Mutating a nanobody against a Bacillota HEPN domain-containing protein

Starting nanobody (VHH): EVQLVESGGGLVQAGGSLRLSCVASGITLEYYFIAWYRQPPGNERDWVATIYDKYTKYADSVKGRFTVSRDNAKNTLYLQMNSLEPEDTATYYCWDLDSTIWGQGTLVTVSS

Target, a HEPN domain-containing protein from Bacillota (possibly just one domain of it): MTGYEKYEHWLTLAKYDVETAKILLDAKRYSYVPALCQQSIERMLKGMFVCHTGKEASKTHNIPFLANKLTQNNEFLEKESGKRFRDEKDDKEEFMVDLMFYYMSDYPFSYKKFSERFIEEKVAAELYNNSIKLLEWLESFQTD

The starting design lay across a largely helical face of the target. Its CDR1 residue F33 sat on a mostly hydrophobic patch formed by target N62, P64, V97, M100, F101 and M104. CDR2 covered target V97 and F101 and reached the acidic E93 and E94. CDR3 and the framework met the target loop carrying Y107 and P108, and framework D46 formed a salt bridge with target K112.

All structures and binding outcomes here are predictions, with no affinity measurements behind them. Numbering is sequential along each chain, without an antibody scheme. Mutations are always in the binder, and each design was built on and compared with the best so far, called the reference.

Design 1. Let's talk about Y32→N/Y52→N/Y55→N/K57→M. Binder Y32 had touched target F65, while Y52 lay on P64 and V97 and hydrogen-bonded to N68. Y55 covered target E93, E94, V97 and F101, and K57 also met F101. The set was predicted to hurt binding badly. N32 only grazed target N62, both CDR2 asparagines were left with just F101, and M57 touched F101 and Y102. Losing three broad rings probably cost too much packing, though no single mutation can be blamed.

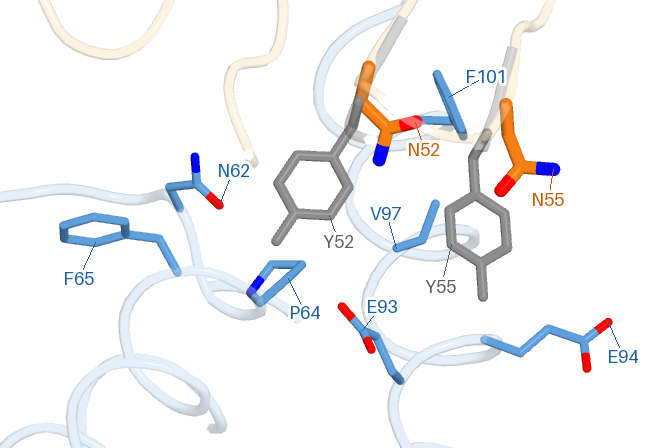
Y52→N and Y55→N near target P64, V97 and F101, with old side chains gray, new ones orange and target residues blue. Throughout, dashed lines are the polar contacts of just the one model drawn; the description keeps to bonds found in a majority of the models.

Design 2. In F33→S/Y52→D/Y55→R/L97→F, the first three positions had covered the hydrophobic patch and its edge, and binder L97 had touched target M104. Relative to the reference, the combination seemed to strongly disfavor the modelled complex. No reliable binding arrangement emerged, so there were no new contacts to read. Putting polar groups in place of three interface aromatics was a plausible cause.

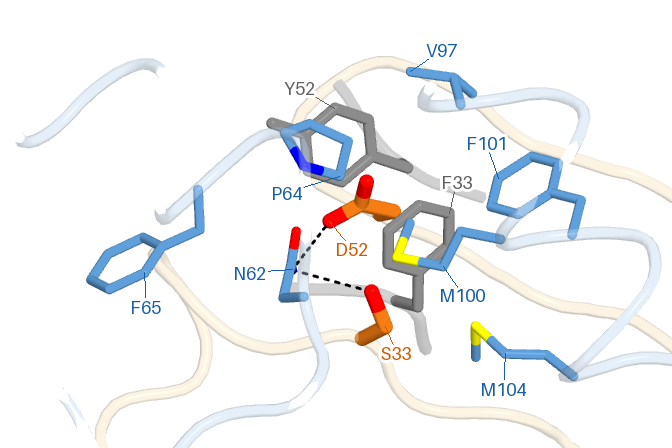
F33→S and Y52→D beside target P64, V97, M100 and F101.

Design 3. Y31→W/F33→W/T50→Y/Y52→I changed the two rings over target P64, along with T50, which touched F101 and M104. Binder Y31 had rested on target F65, its backbone hydrogen-bonded to N62. Following these mutations, the complex showed greatly impaired predicted binding. W31 lost the backbone bond and W33 kept only target M100 and M104, although Y50 and I52 both reached V97. The added bulk may have kept the surfaces from seating together.

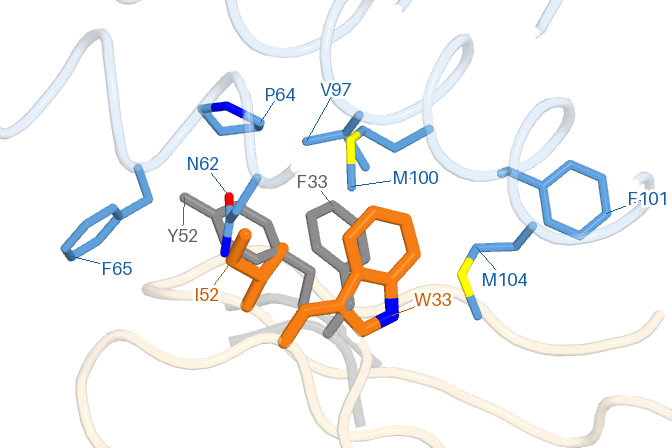
F33→W and Y52→I with target N62, P64, V97, M100 and M104.

Design 4. Let's take F33→D alone, replacing the ring that spanned the patch from target N62 to M104. It hurt predicted binding severely. The aspartate touched only target M104. A short, charged side chain likely left the patch uncovered and was itself costly to shield from water.

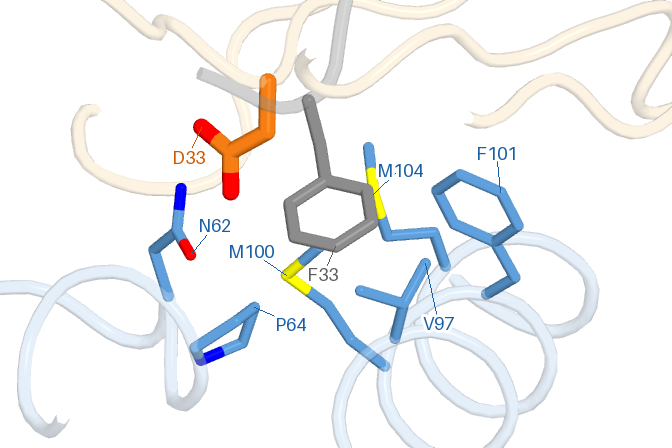
F33→D facing target P64, V97, M100, F101 and M104.

Design 5. T56→S trimmed a CDR2 residue that had only brushed target F101. Against the reference, it seemed to leave the computed association essentially unaffected. Serine made the same glancing contact, suggesting that the missing methyl group had contributed little.

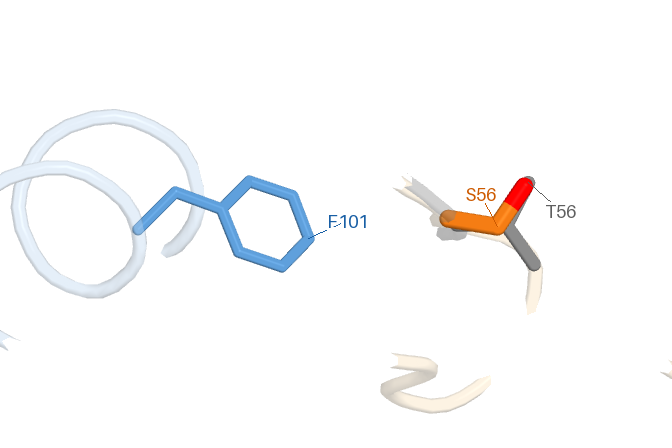
T56→S near target F101.

Design 6. Y31→Q/F33→Y/Y55→K/W95→I altered the rings on target F65, the central patch and the E93/E94 edge, plus W95, which lay on target M104, Y107 and P108. Afterward, the complex showed much weaker predicted binding. The nanobody shifted, with I95 landing on target F109, Y33 covering less of the patch and framework Y37 leaving Y107 and P108. K55 gained salt bridges to target E94 and D98, but these apparently could not offset the disturbed packing.

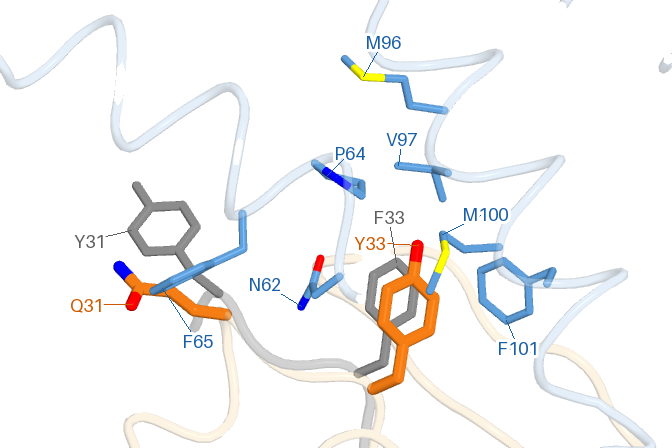
F33→Y and Y31→Q around target N62, F65, M100 and F101.

Design 7. Consider D98→N, at the CDR3 aspartate that hydrogen-bonded to target T60. It was predicted to hurt binding. Asparagine kept that bond, and the only loss was some packing of binder D46 on target K112, so the contacts explained little. The negative charge may have mattered, perhaps because target K59 was nearby.

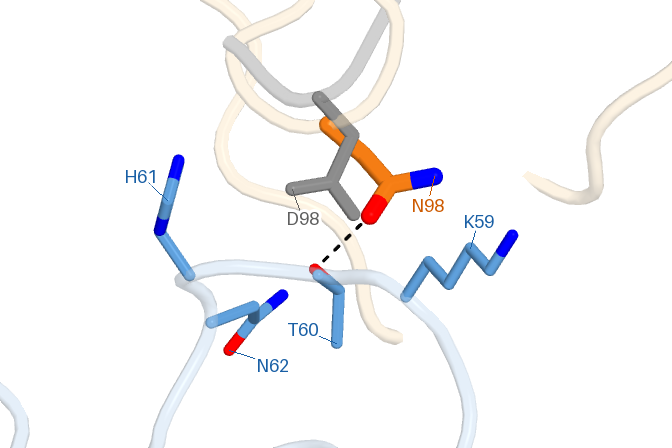
Binder D98→N beside target K59, T60, H61 and N62.

Design 8. Y31→R/F33→L/Y52→N/Y55→L replaced four aromatics that together had covered target F65, the patch and the acidic edge. Compared with the reference, this seemed to weigh heavily against complex formation in the model. The nanobody found no dependable placement. The leucines preserved some hydrophobicity, but probably not the flat surface the rings had offered.

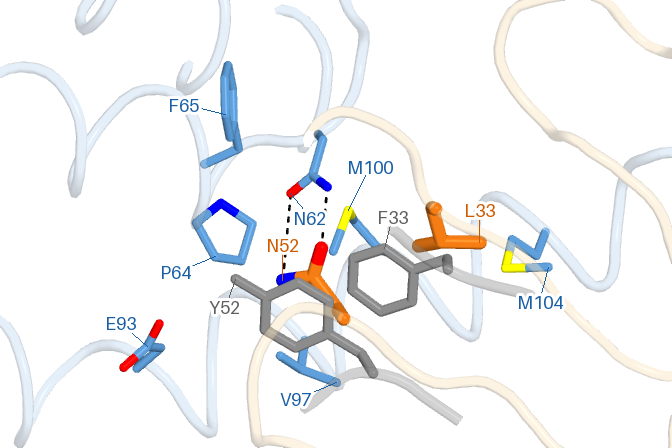
F33→L and Y52→N with target N62, P64, V97 and M100.

Design 9. L97→V shortened the CDR3 leucine that touched target M104. Following the mutation, predicted binding was about unchanged. The valine met target N62, M100, Y103 and M104, but binder Y52 lost its hydrogen bond to N68, and D46 and Y55 lost some packing. These gains and losses may have cancelled.

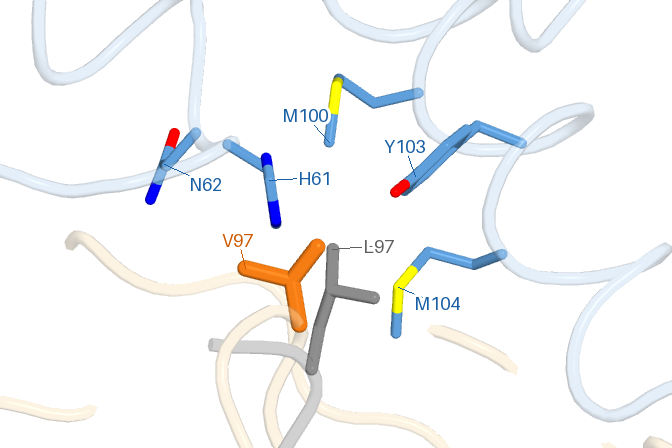
Binder L97→V next to target N62, M100, Y103 and M104.

Design 10. Let's look at K57→W, where the CDR2 lysine had lain against target F101. It weakened predicted binding. Tryptophan reached both target V97 and F101, but binder F33 lost contact with both and T50 came off F101. The large ring seemed to gain its contacts at its neighbors' expense.

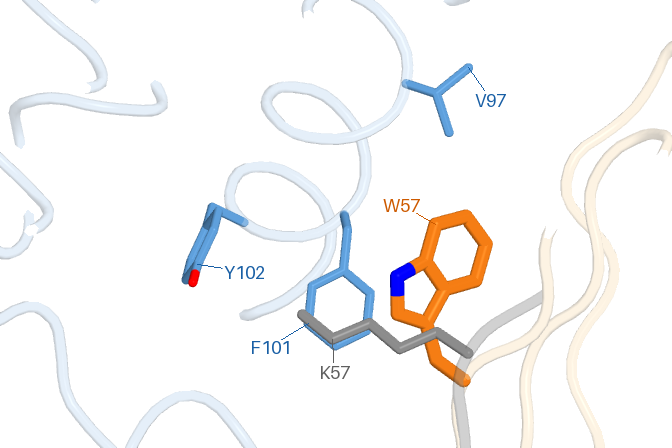
K57→W near target V97, F101 and Y102.

Design 11. F33→H put a smaller, more polar ring where phenylalanine had covered the patch. Relative to the reference, it seemed to sharply disfavor the predicted complex. No convincing docked structure resulted. Aromaticity alone was apparently insufficient, perhaps because histidine's nitrogens need polar partners that this surface barely offers.

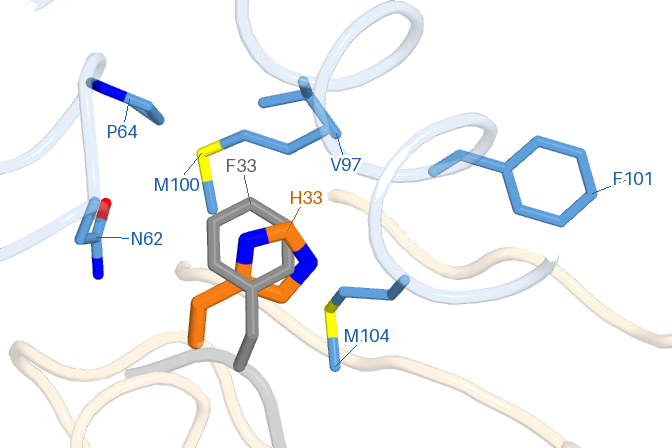
F33→H by target P64, V97, M100, F101 and M104.

Design 12. L97→D placed a charge where leucine had touched target M104. With it, the complex showed severely impaired computed binding. Aspartate still met M104, while binder D46 lost packing on target K112 and Y52 lost its bond to N68. Design 9 had tolerated both losses, so the likelier problem was a carboxylate pressed against methionine.

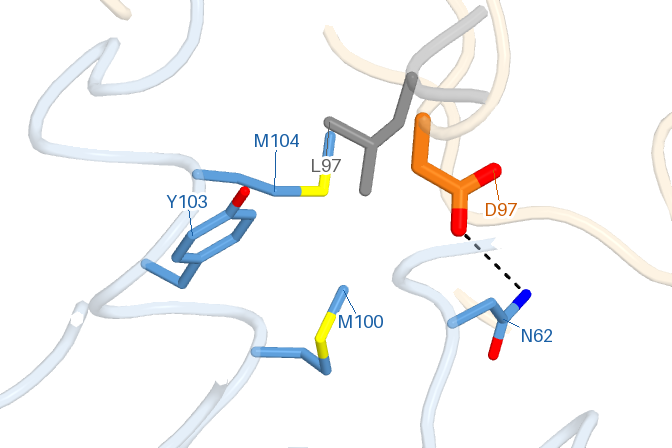
L97→D with target N62, M100, Y103 and M104.

Design 13. Let's talk about L97→W, which enlarged that same side chain on target M104. It was predicted to help binding, and this design became the reference. Tryptophan spread over target H61, N62, M100, Y103 and M104, and the only loss was binder T50's contact with M104. The indole probably filled available space while sparing most of the surrounding interface, which valine had not managed.

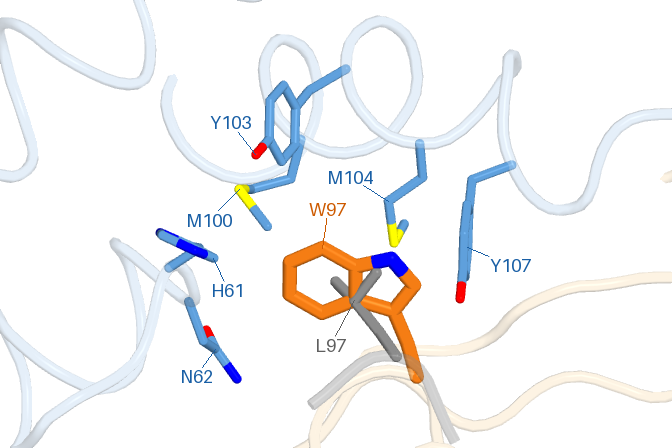
L97→W among target H61, N62, M100, Y103 and M104.

Design 14. Y52→F/D53→K/T56→A/K57→R reworked CDR2 on the W97 background. Binder Y52 had packed on target P64 and V97 and bonded to N68, D53 had sat near the like-charged E93, T56 had skimmed F101, and K57 had rested on it. The set seemed to favor the modelled complex over the reference, and all four mutations were carried forward. F52 kept the packing without the hydrogen bond, and A56 made no lasting contact. K53 formed a salt bridge with target E93, despite lying near K89, and R57 formed one with target D98 while staying on F101. Better charge matching was the likely benefit, though no mutation was tested alone.

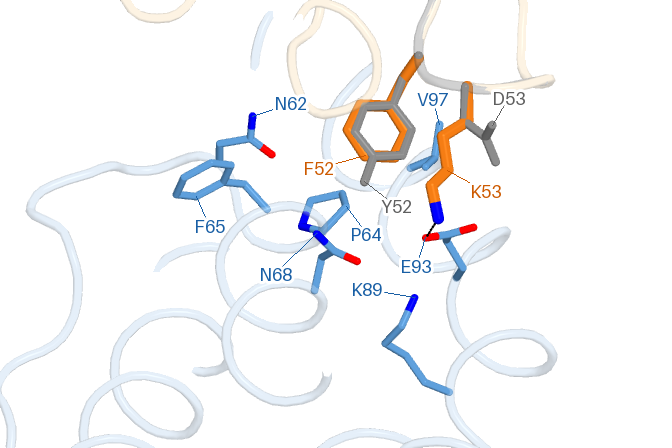
Y52→F and D53→K with target P64, N68, K89, E93 and V97.

Design 15. Y32→H changed a CDR1 ring that leaned on target F65. Following the swap, predicted binding stayed about the same. Histidine only skimmed target N62 and F65, suggesting that the tyrosine's packing had carried little weight.

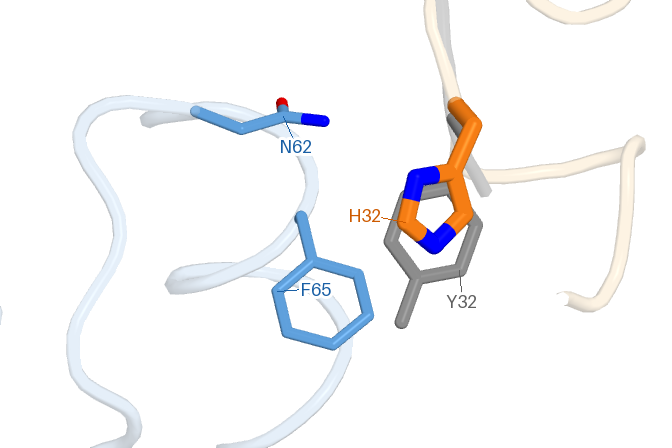
Y32→H near target N62 and F65.

Design 16. Take Y31→E/W97→Q/S99→T/T100→N. Binder Y31 by now touched target F65 and N68, W97 covered the site around M100 and Y103, and S99 and T100 had no consistent partners. The set hurt predicted binding. E31 kept the backbone bond to target N62 and the F65 contact, T99 stayed uninvolved, and N100 grazed P108. Q97 retained only target M104, making the lost indole the main suspect, although it was not isolated here.

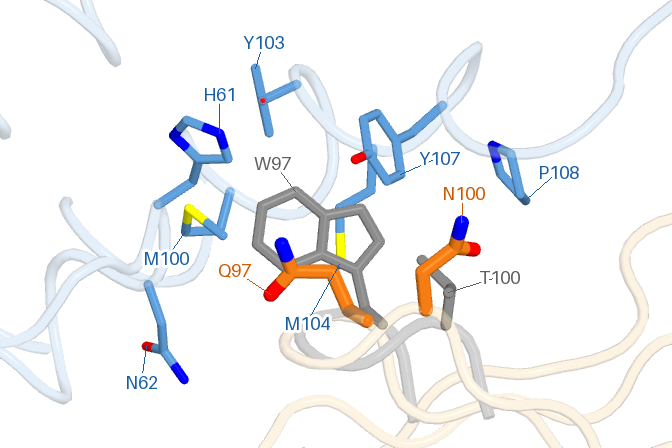
W97→Q and T100→N with target M100, Y103, M104 and P108.

Design 17. Y31→F removed the hydroxyl from the ring on target F65 and N68. Relative to the reference, it seemed to leave predicted complex formation largely unaffected. Phenylalanine preserved both contacts and the backbone bond to target N62, so the hydroxyl appeared dispensable.

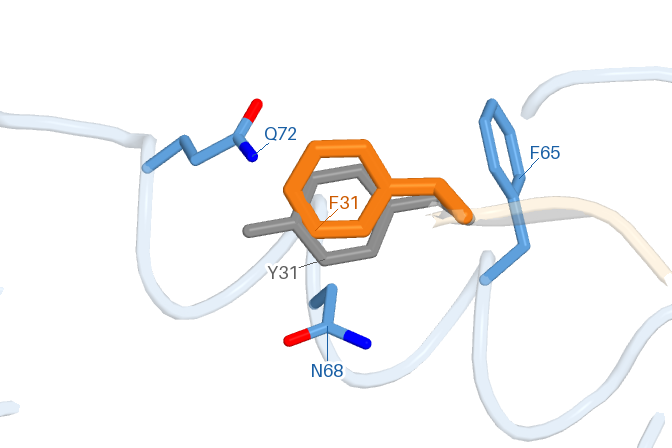
Y31→F beside target F65, N68 and Q72.

Design 18. F33→Y added a hydroxyl to the ring at the center of the patch. After this mutation, the complex showed far poorer predicted binding. Tyrosine held target M100 and F101 but lost N62, P64, V97 and M104. The site probably had neither room nor a suitable partner for the hydroxyl, consistent with the poor predictions for aspartate and histidine there.

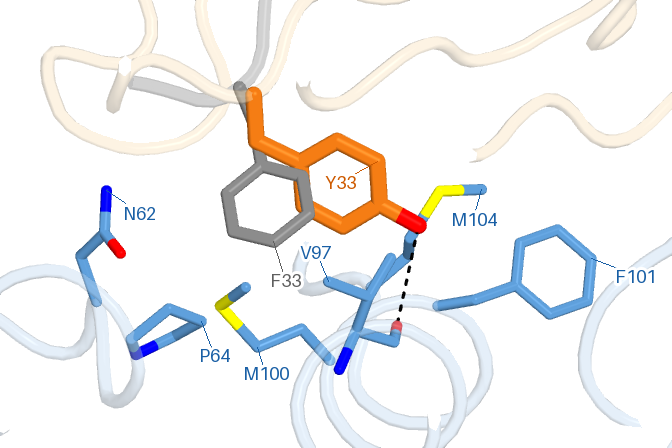
F33→Y with target N62, P64, V97, M100, F101 and M104.

The best overall was design 14, carrying Y52→F/D53→K/T56→A/K57→R/L97→W. It had a confidently modelled interface and was predicted to bind better than the start.

Final sequence: EVQLVESGGGLVQAGGSLRLSCVASGITLEYYFIAWYRQPPGNERDWVATIFKKYARYADSVKGRFTVSRDNAKNTLYLQMNSLEPEDTATYYCWDWDSTIWGQGTLVTVSS

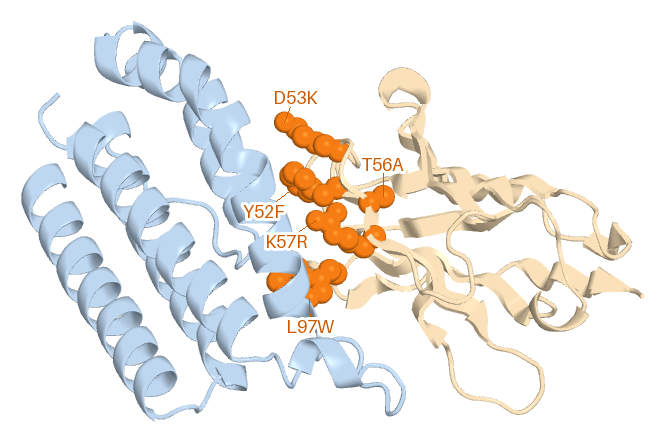
The whole final complex, with the target pale blue, the binder pale orange and side chains that differ from the start as orange spheres.

For this target, the predictions favored a closely fitted hydrophobic center. Binder position 33 needed phenylalanine over target P64, V97, M100, F101 and M104, with aspartate, histidine and tyrosine each faring far worse. Position 97 did best with tryptophan reaching target H61 and Y103, tolerated leucine or valine, and was a poor place for an acid.

Around that center, the favored design kept aromatics at binder 52 and 55 and had positive side chains at 53 and 57 facing target E93 and D98, though that evidence came from grouped mutations. Binder 98 preferred aspartate to asparagine. Binder Y37, W95 and W102 on target P108, and D46 on K112, persisted but were never tested singly. Positions 31, 32 and 56 accepted modest substitutions. The predictions argued against polar groups on the central patch, tryptophan at 57, and replacing several interface aromatics at once.